# Designing a minibinder for a Bacillales transposase domain protein

The target is a transposase putative helix-turn-helix domain-containing protein from Bacillales.

Target sequence: MLRGQKVFFRASKADLDRLYACNRESARVWNECLRLAKEHFLQHGCWITKNELQKQTKRKFHLHSQTIQAVCHKYLFARQAAHQAIQQGHPARYPYKKKKYFPTKWAKDGFKIYENGKMGLSMGIHHGKRKKPIVVYASHLPKGTIKEIECCWDQGLFWL

Starting binder: GSSDDDEEDEEFLREIRRELLQLMRILDSGDDKNLDRVWNRLQRLRDRVTAFRRRNPGKGTEEVAMLLAIIYDFMEEVADRMQ

In silico complex, binder last:
């Protein structure tokens, strides 16, 4: 069962700028999902599959691999939700709007939690070299296992 | 008959997809010189797909919805670039 909680956090100005860039980059993944889906449909008359979408987006963005996959999953979920509403006769449209910002999500392999609320958010490997993680200090972390962390530019950090 | 009508409907939808793919390539080229013409073609495509939906309720519901979503996306992009 997933539960979200907003928390206050601190980070250096450099790491805050990097979080902002992550939200911009996550939006670029979302927009690429829109583009790939349009292109595939226009070429083949059918929906792009999950596997093909993930293949076409893999390693093409400055994000951890699981962060890229999370955006793809959100696109596919939104598309399925629209599909179900349309089949039920409700006024709905498939996802089409480009985004300037999009929540950035780190799954369990994408972050590390240390003492005193310190967390490292992984930026993955680029050109064979591991990029420095983004370091944040959360004011309070819930007890128990944290499965994922989500950062929204305007809202702060969320976890399970 | 209805078999001939179904084949014509599928060809119509295929033609719409081909025209939208051509417009997508024009938009991806970055050429802003002919955005007015792209806009007019998109409007005509929207009207044709909407008329098809009206004449053939229940036929190709999923494809029609996806074509309109693509048309609206292209129209939004064109409007943004024309500003």
């Amino acid at each position: 069962m997933l539960r979200g909680q907003k928390v206050f956090f601190r980070a250096s100005k450099a790491d805050l700028d990097r979080l902002y860039a992550c939200n911009r980059e996550s939006a670029r993944v979302w927009n690429e999902c829109l583009r790939l889906a349009k292109e595939h449909f226009l070429q083949h008359g059918c929906w792009i599959t999950k596997n093909e979408l993930q293949k076409q987006t893999k390693r093409k963005f400055h994000l951890h691999s699981q962060t890229i996959q999370a955006v793809c999953h959100k696109y596919l979920f939104a598309r399925q939700a629209a599909h179900q509403a349309i089949q039920q006769g409700h006024p709905a449209r498939y996802p089409y709007k480009k985004k300037k910002y999009f929540p950035t999500k780190w799954a369990k392999d994408g972050f590390k939690i240390y003492e005193n609320g310190k967390m490292g958010l992984s930026m993955g490997i680029h050109h064979g070299k591991r990029k420095k993680p983004i370091v944040v200090y959360a004011s309070h972390l819930p007890k128990g296992t944290i499965k994922e962390i989500e950062c929204c530019w305007d809202q702060g950090l969320f976890w399970l | 008959g209805s078999s001939d009508d179904d084949e014509e409907d599928e060809e119509f939808l295929r033609e719409i997809r081909r025209e939208l793919l051509q417009l997508m390539r024009i938009l991806d080229s970055g050429d802003d010189k002919n955005l007015d013409r792209v806009w007019n073609r998109l409007q005509r495509l929207r009207d044709r797909v909407t008329a098809f939906r009206r004449r053939n309720p229940g036929k190709g519901t999923e494809e029609v919805a996806m074509l309109l979503a693509i048309i609206y996306d292209f129209m939004e992009e064109v409007a943004d670039r024309m500003q």

None of these binders has been made or tested, so every structure and binding effect is a computed prediction.

## Design 1

What happens if the starting binder has lysine in place of Leu20 and aspartate in place of Glu62?

Prediction: The modelled interface deteriorates sharply, with no reliable bound arrangement. Leu20 in helix 1 originally rests against the target's Leu42, and Glu62 in helix 3 hydrogen-bonds to its Trp47. A charge beside a hydrophobic residue, or a shorter acid, could be responsible. The starting binder remains the incumbent.

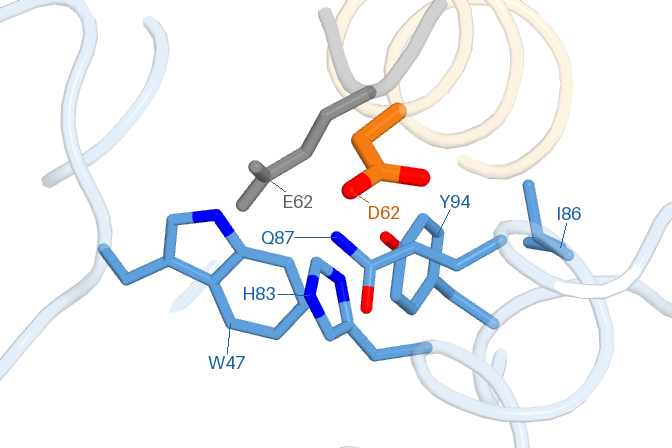
Aspartate in place of Glu62, overlaid on the starting pose near the target's Trp47 and His83, with the old side chain gray, the new one orange and target residues blue. Each close-up shows one of several predicted models, with close polar atoms joined by dashes; the text counts only contacts that most of the models share.

## Design 2

How does the binder fare with tyrosine in place of Glu62, phenylalanine in place of Leu67, arginine in place of Glu76 and lysine in place of Glu77?

Prediction: Predicted binding is weaker. Tyr62 meets the target's His83 and Tyr94 but gives up the Trp47 hydrogen bond, while Phe67 keeps leucine's contact with the target's Phe41. Lys77 trades a salt bridge to the target's Lys98 for likely repulsion from Lys38 and Lys98. The incumbent stays.

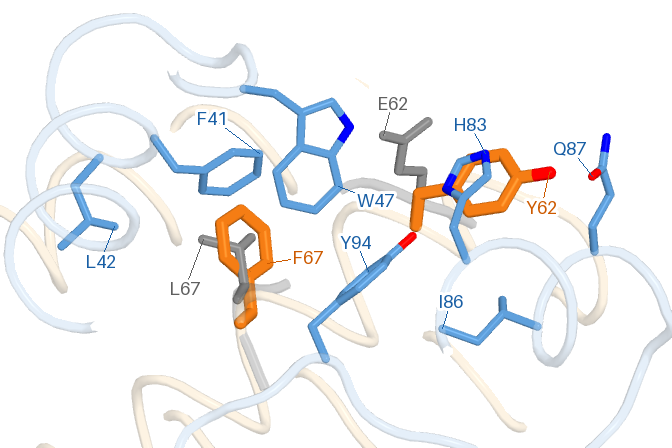
Tyrosine in place of Glu62 and phenylalanine in place of Leu67, with the target's Phe41, His83 and Tyr94.

## Design 3

What follows from valine in place of Leu21 and isoleucine in place of Glu63?

Prediction: The pair is predicted to be harmful and is dropped. Val21 still touches the target's Leu42 but no longer its Gln43, and Ile63 only grazes the Phe41 that glutamate lay against. Reduced surface coverage may explain the loss.

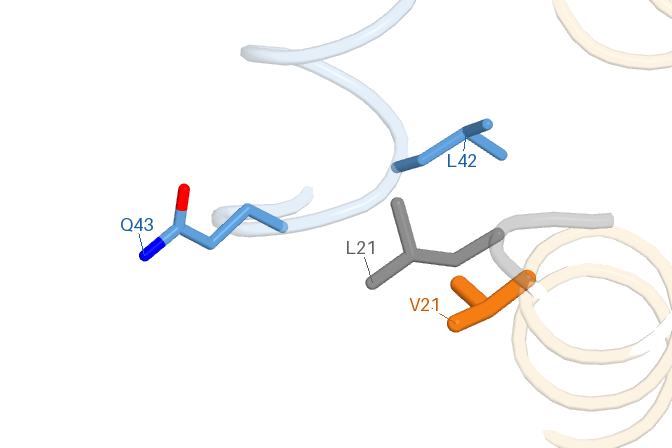
Valine in place of Leu21, beside the target's Leu42 and Gln43.

## Design 4

What about glutamate in place of Asp6, asparagine in place of Glu62, alanine in place of Met66 and aspartate in place of Glu76?

Prediction: The modelled interface improves, making this the incumbent. Asn62 hydrogen-bonds to the target's His83 instead of Trp47. Ala66 keeps methionine's contacts with the target's Phe41 and Tyr94 and adds Trp47, suggesting that a small side chain lets helix 3 settle against these rings. Positions 6 and 76 make little or no contact, though no change is tested alone.

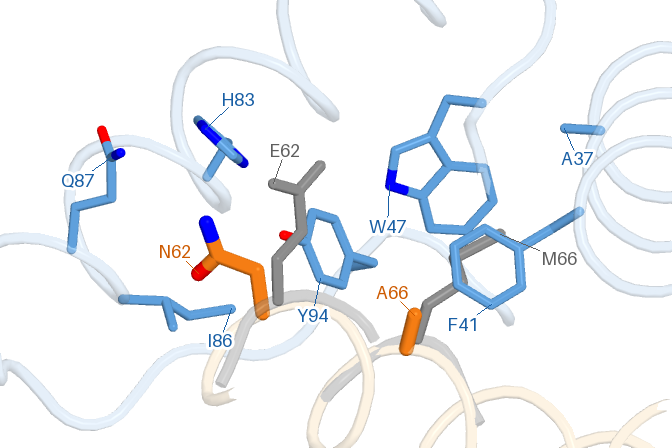
Asparagine in place of Glu62 and alanine in place of Met66, among the target's Phe41, Trp47, His83 and Tyr94.

## Design 5

How does the incumbent respond to isoleucine in place of both Gln43 and Thr61, with threonine in place of Ala69?

Prediction: Predicted binding is stronger, and all three changes carry forward. Thr69 lies against the target's Tyr94 and Tyr96, which alanine only brushed, plausibly filling spare room. The binder's Asn62 gains hydrogen bonds to Tyr94 and the His83 backbone, although Glu77 loses its salt bridge. Ile61, like threonine, skims the target's Ile86, and the binder's Ile43 in helix 2 makes no lasting contact.

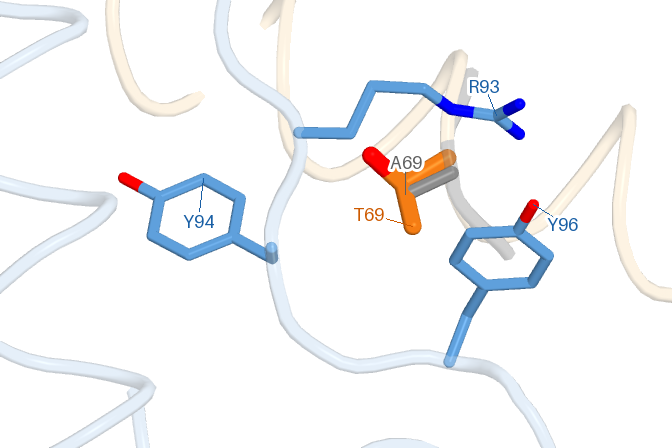
Threonine in place of Ala69, near the target's Tyr94 and Tyr96.

## Design 6

What comes of lysine in place of Arg17, phenylalanine in place of Leu20, alanine in place of Leu21 and tyrosine in place of Asn62?

Prediction: Predicted binding is much weaker, so the incumbent stands. Phe20 still meets the target's Leu42, but Lys17 and Ala21 let go of the patch around it. Tyr62 touches the target's His83, Ile86 and Gln87 without asparagine's hydrogen bonds. Loosening both helices at once probably accounts for the large loss.

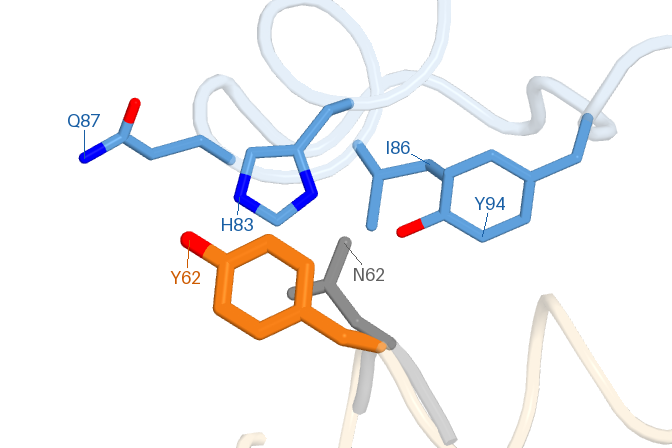
Tyrosine in place of Asn62, with the target's His83, Ile86 and Gln87.

## Design 7

What is the effect of aspartate in place of Glu63 and leucine in place of Phe74?

Prediction: The changes are predicted to be harmless but bring no clear gain, and are not kept. Asp63 loosens contact with the target's Phe41, and Leu74 leaves its Leu42, only grazing Lys38. Those contacts seem dispensable, or are offset as the binder's Met24 reaches Lys38.

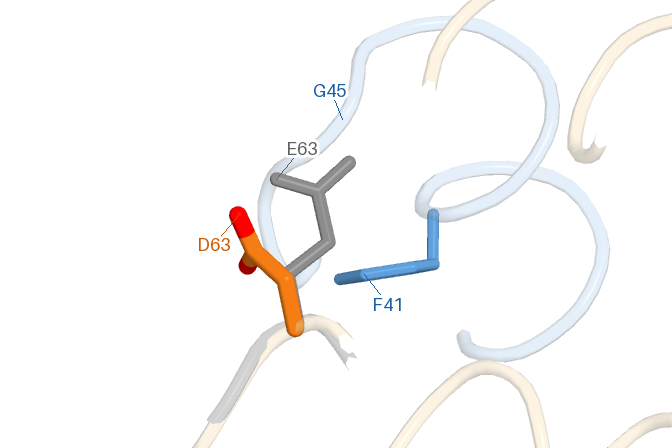
Aspartate in place of Glu63, near the target's Phe41 and Gly45.

## Design 8

How do valine in place of Leu20, asparagine in place of Ile61, arginine in place of Glu63 and phenylalanine in place of Asp73 fare together?

Prediction: The modelled interface deteriorates, leaving the incumbent unchanged. Positions 20, 61 and 63 keep their partners. Phe73 lies against the target's Lys38, Tyr96 and Lys98 but cannot form aspartate's salt bridge to Lys38. Losing an acid beside these lysines is the likeliest cost.

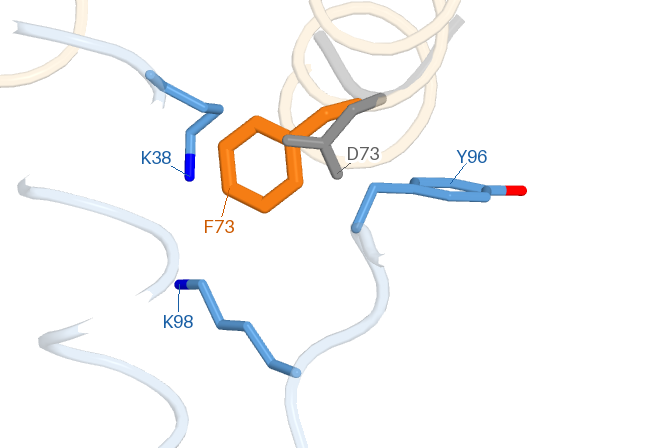
Phenylalanine in place of Asp73, among the target's Lys38, Tyr96 and Lys98.

## Design 9

What happens with proline in place of Glu63 and aspartate in place of Tyr72?

Prediction: The pair is predicted to be helpful and joins the incumbent. Where tyrosine simply leaned on the target's Arg93, Asp72 forms a salt bridge with it and also touches Tyr96. Pro63 has little contact with the target's Phe41, though proline can suit the start of a helix. The binder's Arg17 also gains a hydrogen bond to the target's Leu42 backbone. Charge pairing is a plausible, but not isolated, cause.

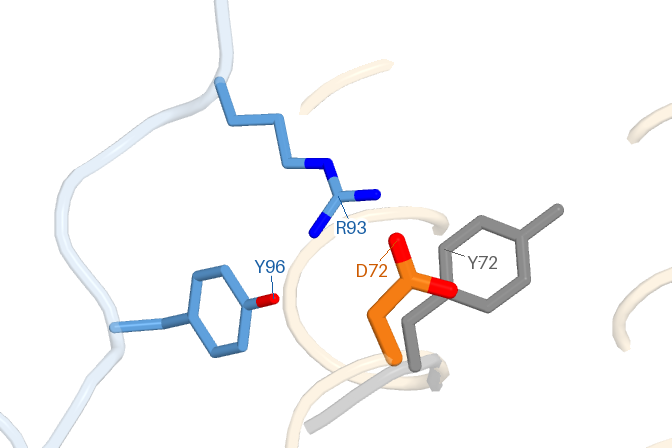
Aspartate in place of Tyr72, beside the target's Arg93 and Tyr96.

## Design 10

What results from valine in place of Asn62, glutamate in place of Pro63 and glycine in place of Ala66?

Prediction: Predicted binding is about the same, and the incumbent stays. Val62 forfeits asparagine's hydrogen bonds, and Gly66 only skims the target's aromatic rings. Glu63 regains contact with the target's Phe41, and the binder's Thr69 hydrogen-bonds to the Tyr94 backbone. These gains may compensate, so Asn62 is evidently not indispensable.

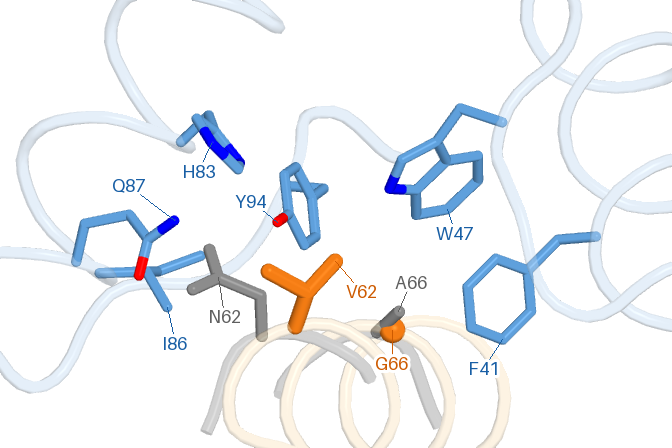
Valine in place of Asn62 and glycine in place of Ala66, with the target's Phe41, Trp47, His83 and Tyr94.

## Design 11

What about aspartate in place of Asn62 and asparagine in place of Asp76?

Prediction: The exchange is predicted to be harmful and is discarded. Asp62 keeps hydrogen bonds to the target's His83 and Tyr94 side chains, but lacks the amide donor that probably bonded to the His83 backbone. Position 76 still just brushes the target's Tyr96, although removing its charge near a basic loop could also matter.

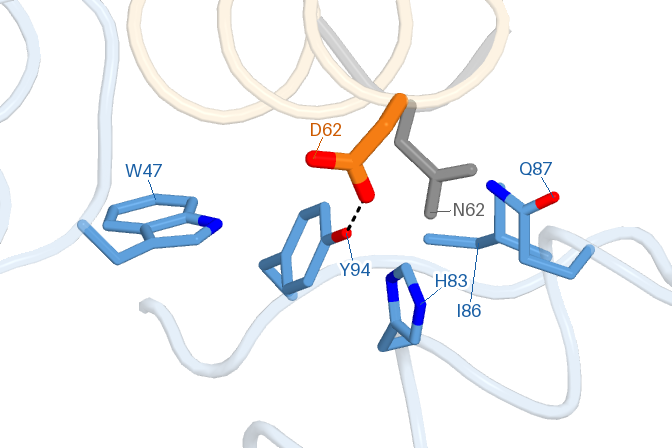
Aspartate in place of Asn62, near the target's His83 and Tyr94.

## Design 12

How does the binder do with arginine in place of Leu20, glycine in place of Arg25 and valine in place of Ile70?

Prediction: Predicted binding is weaker, and the incumbent holds. Arg20 takes over the hydrogen bond to the target's Leu42 backbone, while the binder's Arg17 loses Phe41 and Leu42. Gly25 gives up a salt bridge to the target's Glu39 and may destabilize helix 1. Val70 retains isoleucine's partners and adds the target's Trp47, making it a less likely cause.

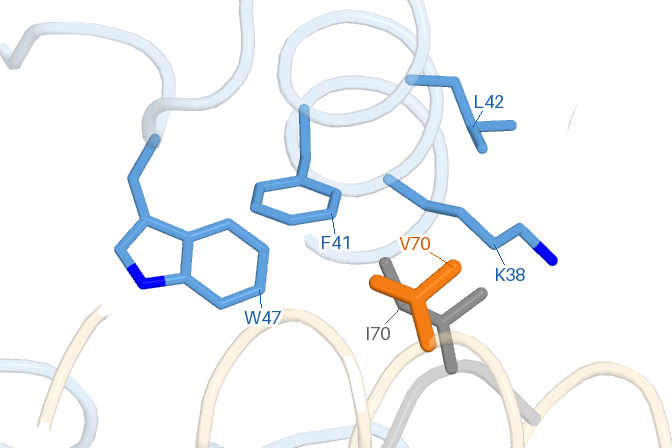
Valine in place of Ile70, among the target's Lys38, Phe41, Leu42 and Trp47.

## Design 13

What follows from proline in place of Ala65, leucine in place of Ala66 and asparagine in place of Asp72?

Prediction: The modelled interface deteriorates, and nothing is kept. Neutral Asn72 loses the salt bridge to the target's Arg93. Pro65 and Leu66 keep the same partners, but a proline further into the helix and a bulkier neighbour may shift it: the binder's Ile61 leaves the target's Ile86, and Asn62 loses its bond to the His83 backbone.

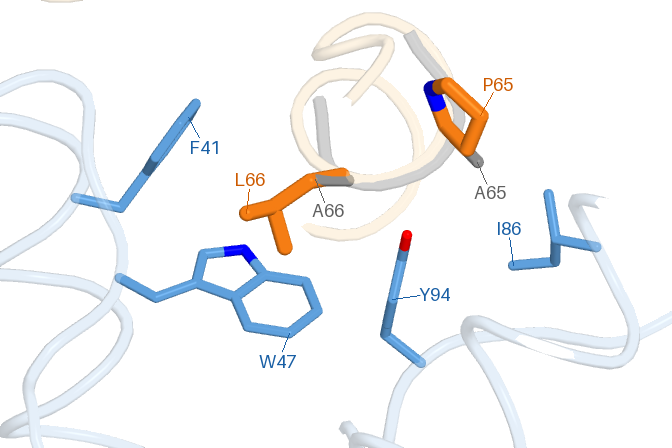
Proline in place of Ala65 and leucine in place of Ala66, with the target's Phe41, Trp47, Ile86 and Tyr94.

## Design 14

What is the effect of lysine in place of Leu20 and leucine in place of both Met24 and Asp76?

Prediction: The set is predicted to be very harmful, yielding no dependable complex, and is dropped. In the incumbent, Leu20 covers the target's Leu42, Met24 meets its Lys38 and Glu39, and Asp76 is peripheral. Lys20 also appears in Design 1, which points to a poor match with Leu42 without proving it.

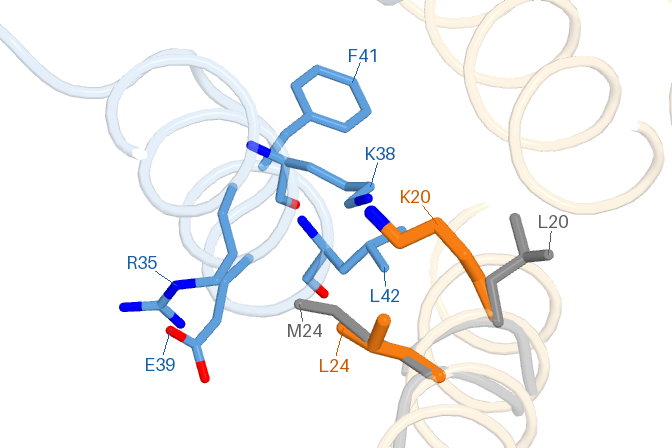
Lysine in place of Leu20 and leucine in place of Met24, overlaid on the incumbent's pose near the target's Lys38, Glu39 and Leu42.

## Design 15

What comes of tryptophan in place of Asn62, arginine in place of Ala66, tyrosine in place of Phe74 and isoleucine in place of Asp76?

Prediction: Predicted binding is far weaker, so the incumbent remains. Trp62 touches the target's Phe41, Trp47 and His83 but sacrifices the hydrogen bonds, and Arg66 puts bulk and charge among the aromatic rings. Crowding there probably outweighs Tyr74's new hydrogen bond to the target's Lys38. Ile76 makes no lasting contact.

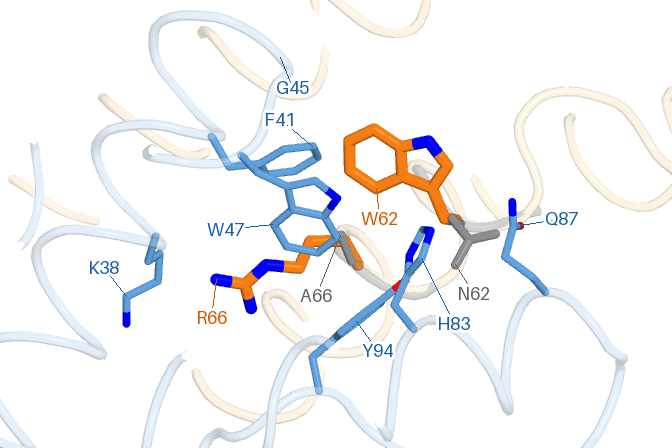
Tryptophan in place of Asn62 and arginine in place of Ala66, among the target's Phe41, Trp47, His83 and Tyr94.

## What this target wants from a binder

Design 9 is the best overall, combining the changes from Designs 4, 5 and 9. Its modelled interface is confident, and its predicted binding is much stronger than the starting binder's.

Final binder: GSSDDEEEDEEFLREIRRELLQLMRILDSGDDKNLDRVWNRLIRLRDRVTAFRRRNPGKGINPVAALLTIIDDFMDEVADRMQ

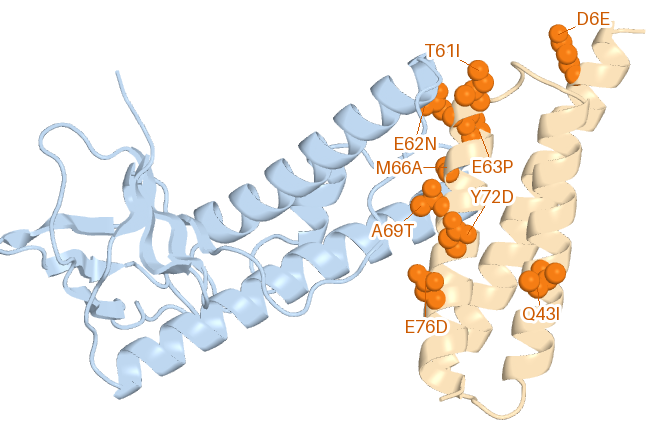
The final complex, with the target pale blue, the binder pale orange and side chains that differ from the start as orange spheres.

In helix 1, the predictions favor Arg17, Leu20 and Leu21 around the target's Leu42, with Met24 and Arg25 beside its Glu39. In helix 3, they favor a compact residue at 62, with asparagine hydrogen-bonding to the target's His83 and Tyr94. They also favor a small residue at 66 against its aromatic rings, threonine at 69 against its tyrosines, and hydrophobic residues at 67 and 70 on its Phe41. Aspartates at 72 and 73 complement the target's Arg93 and Lys38.

The predictions argue against a positive charge at binder position 20 or 77, an aromatic residue or aspartate at 62, bulk at 66, proline at 65, and losing the acids at 72 and 73. Because every design combines changes, these preferences are inferences.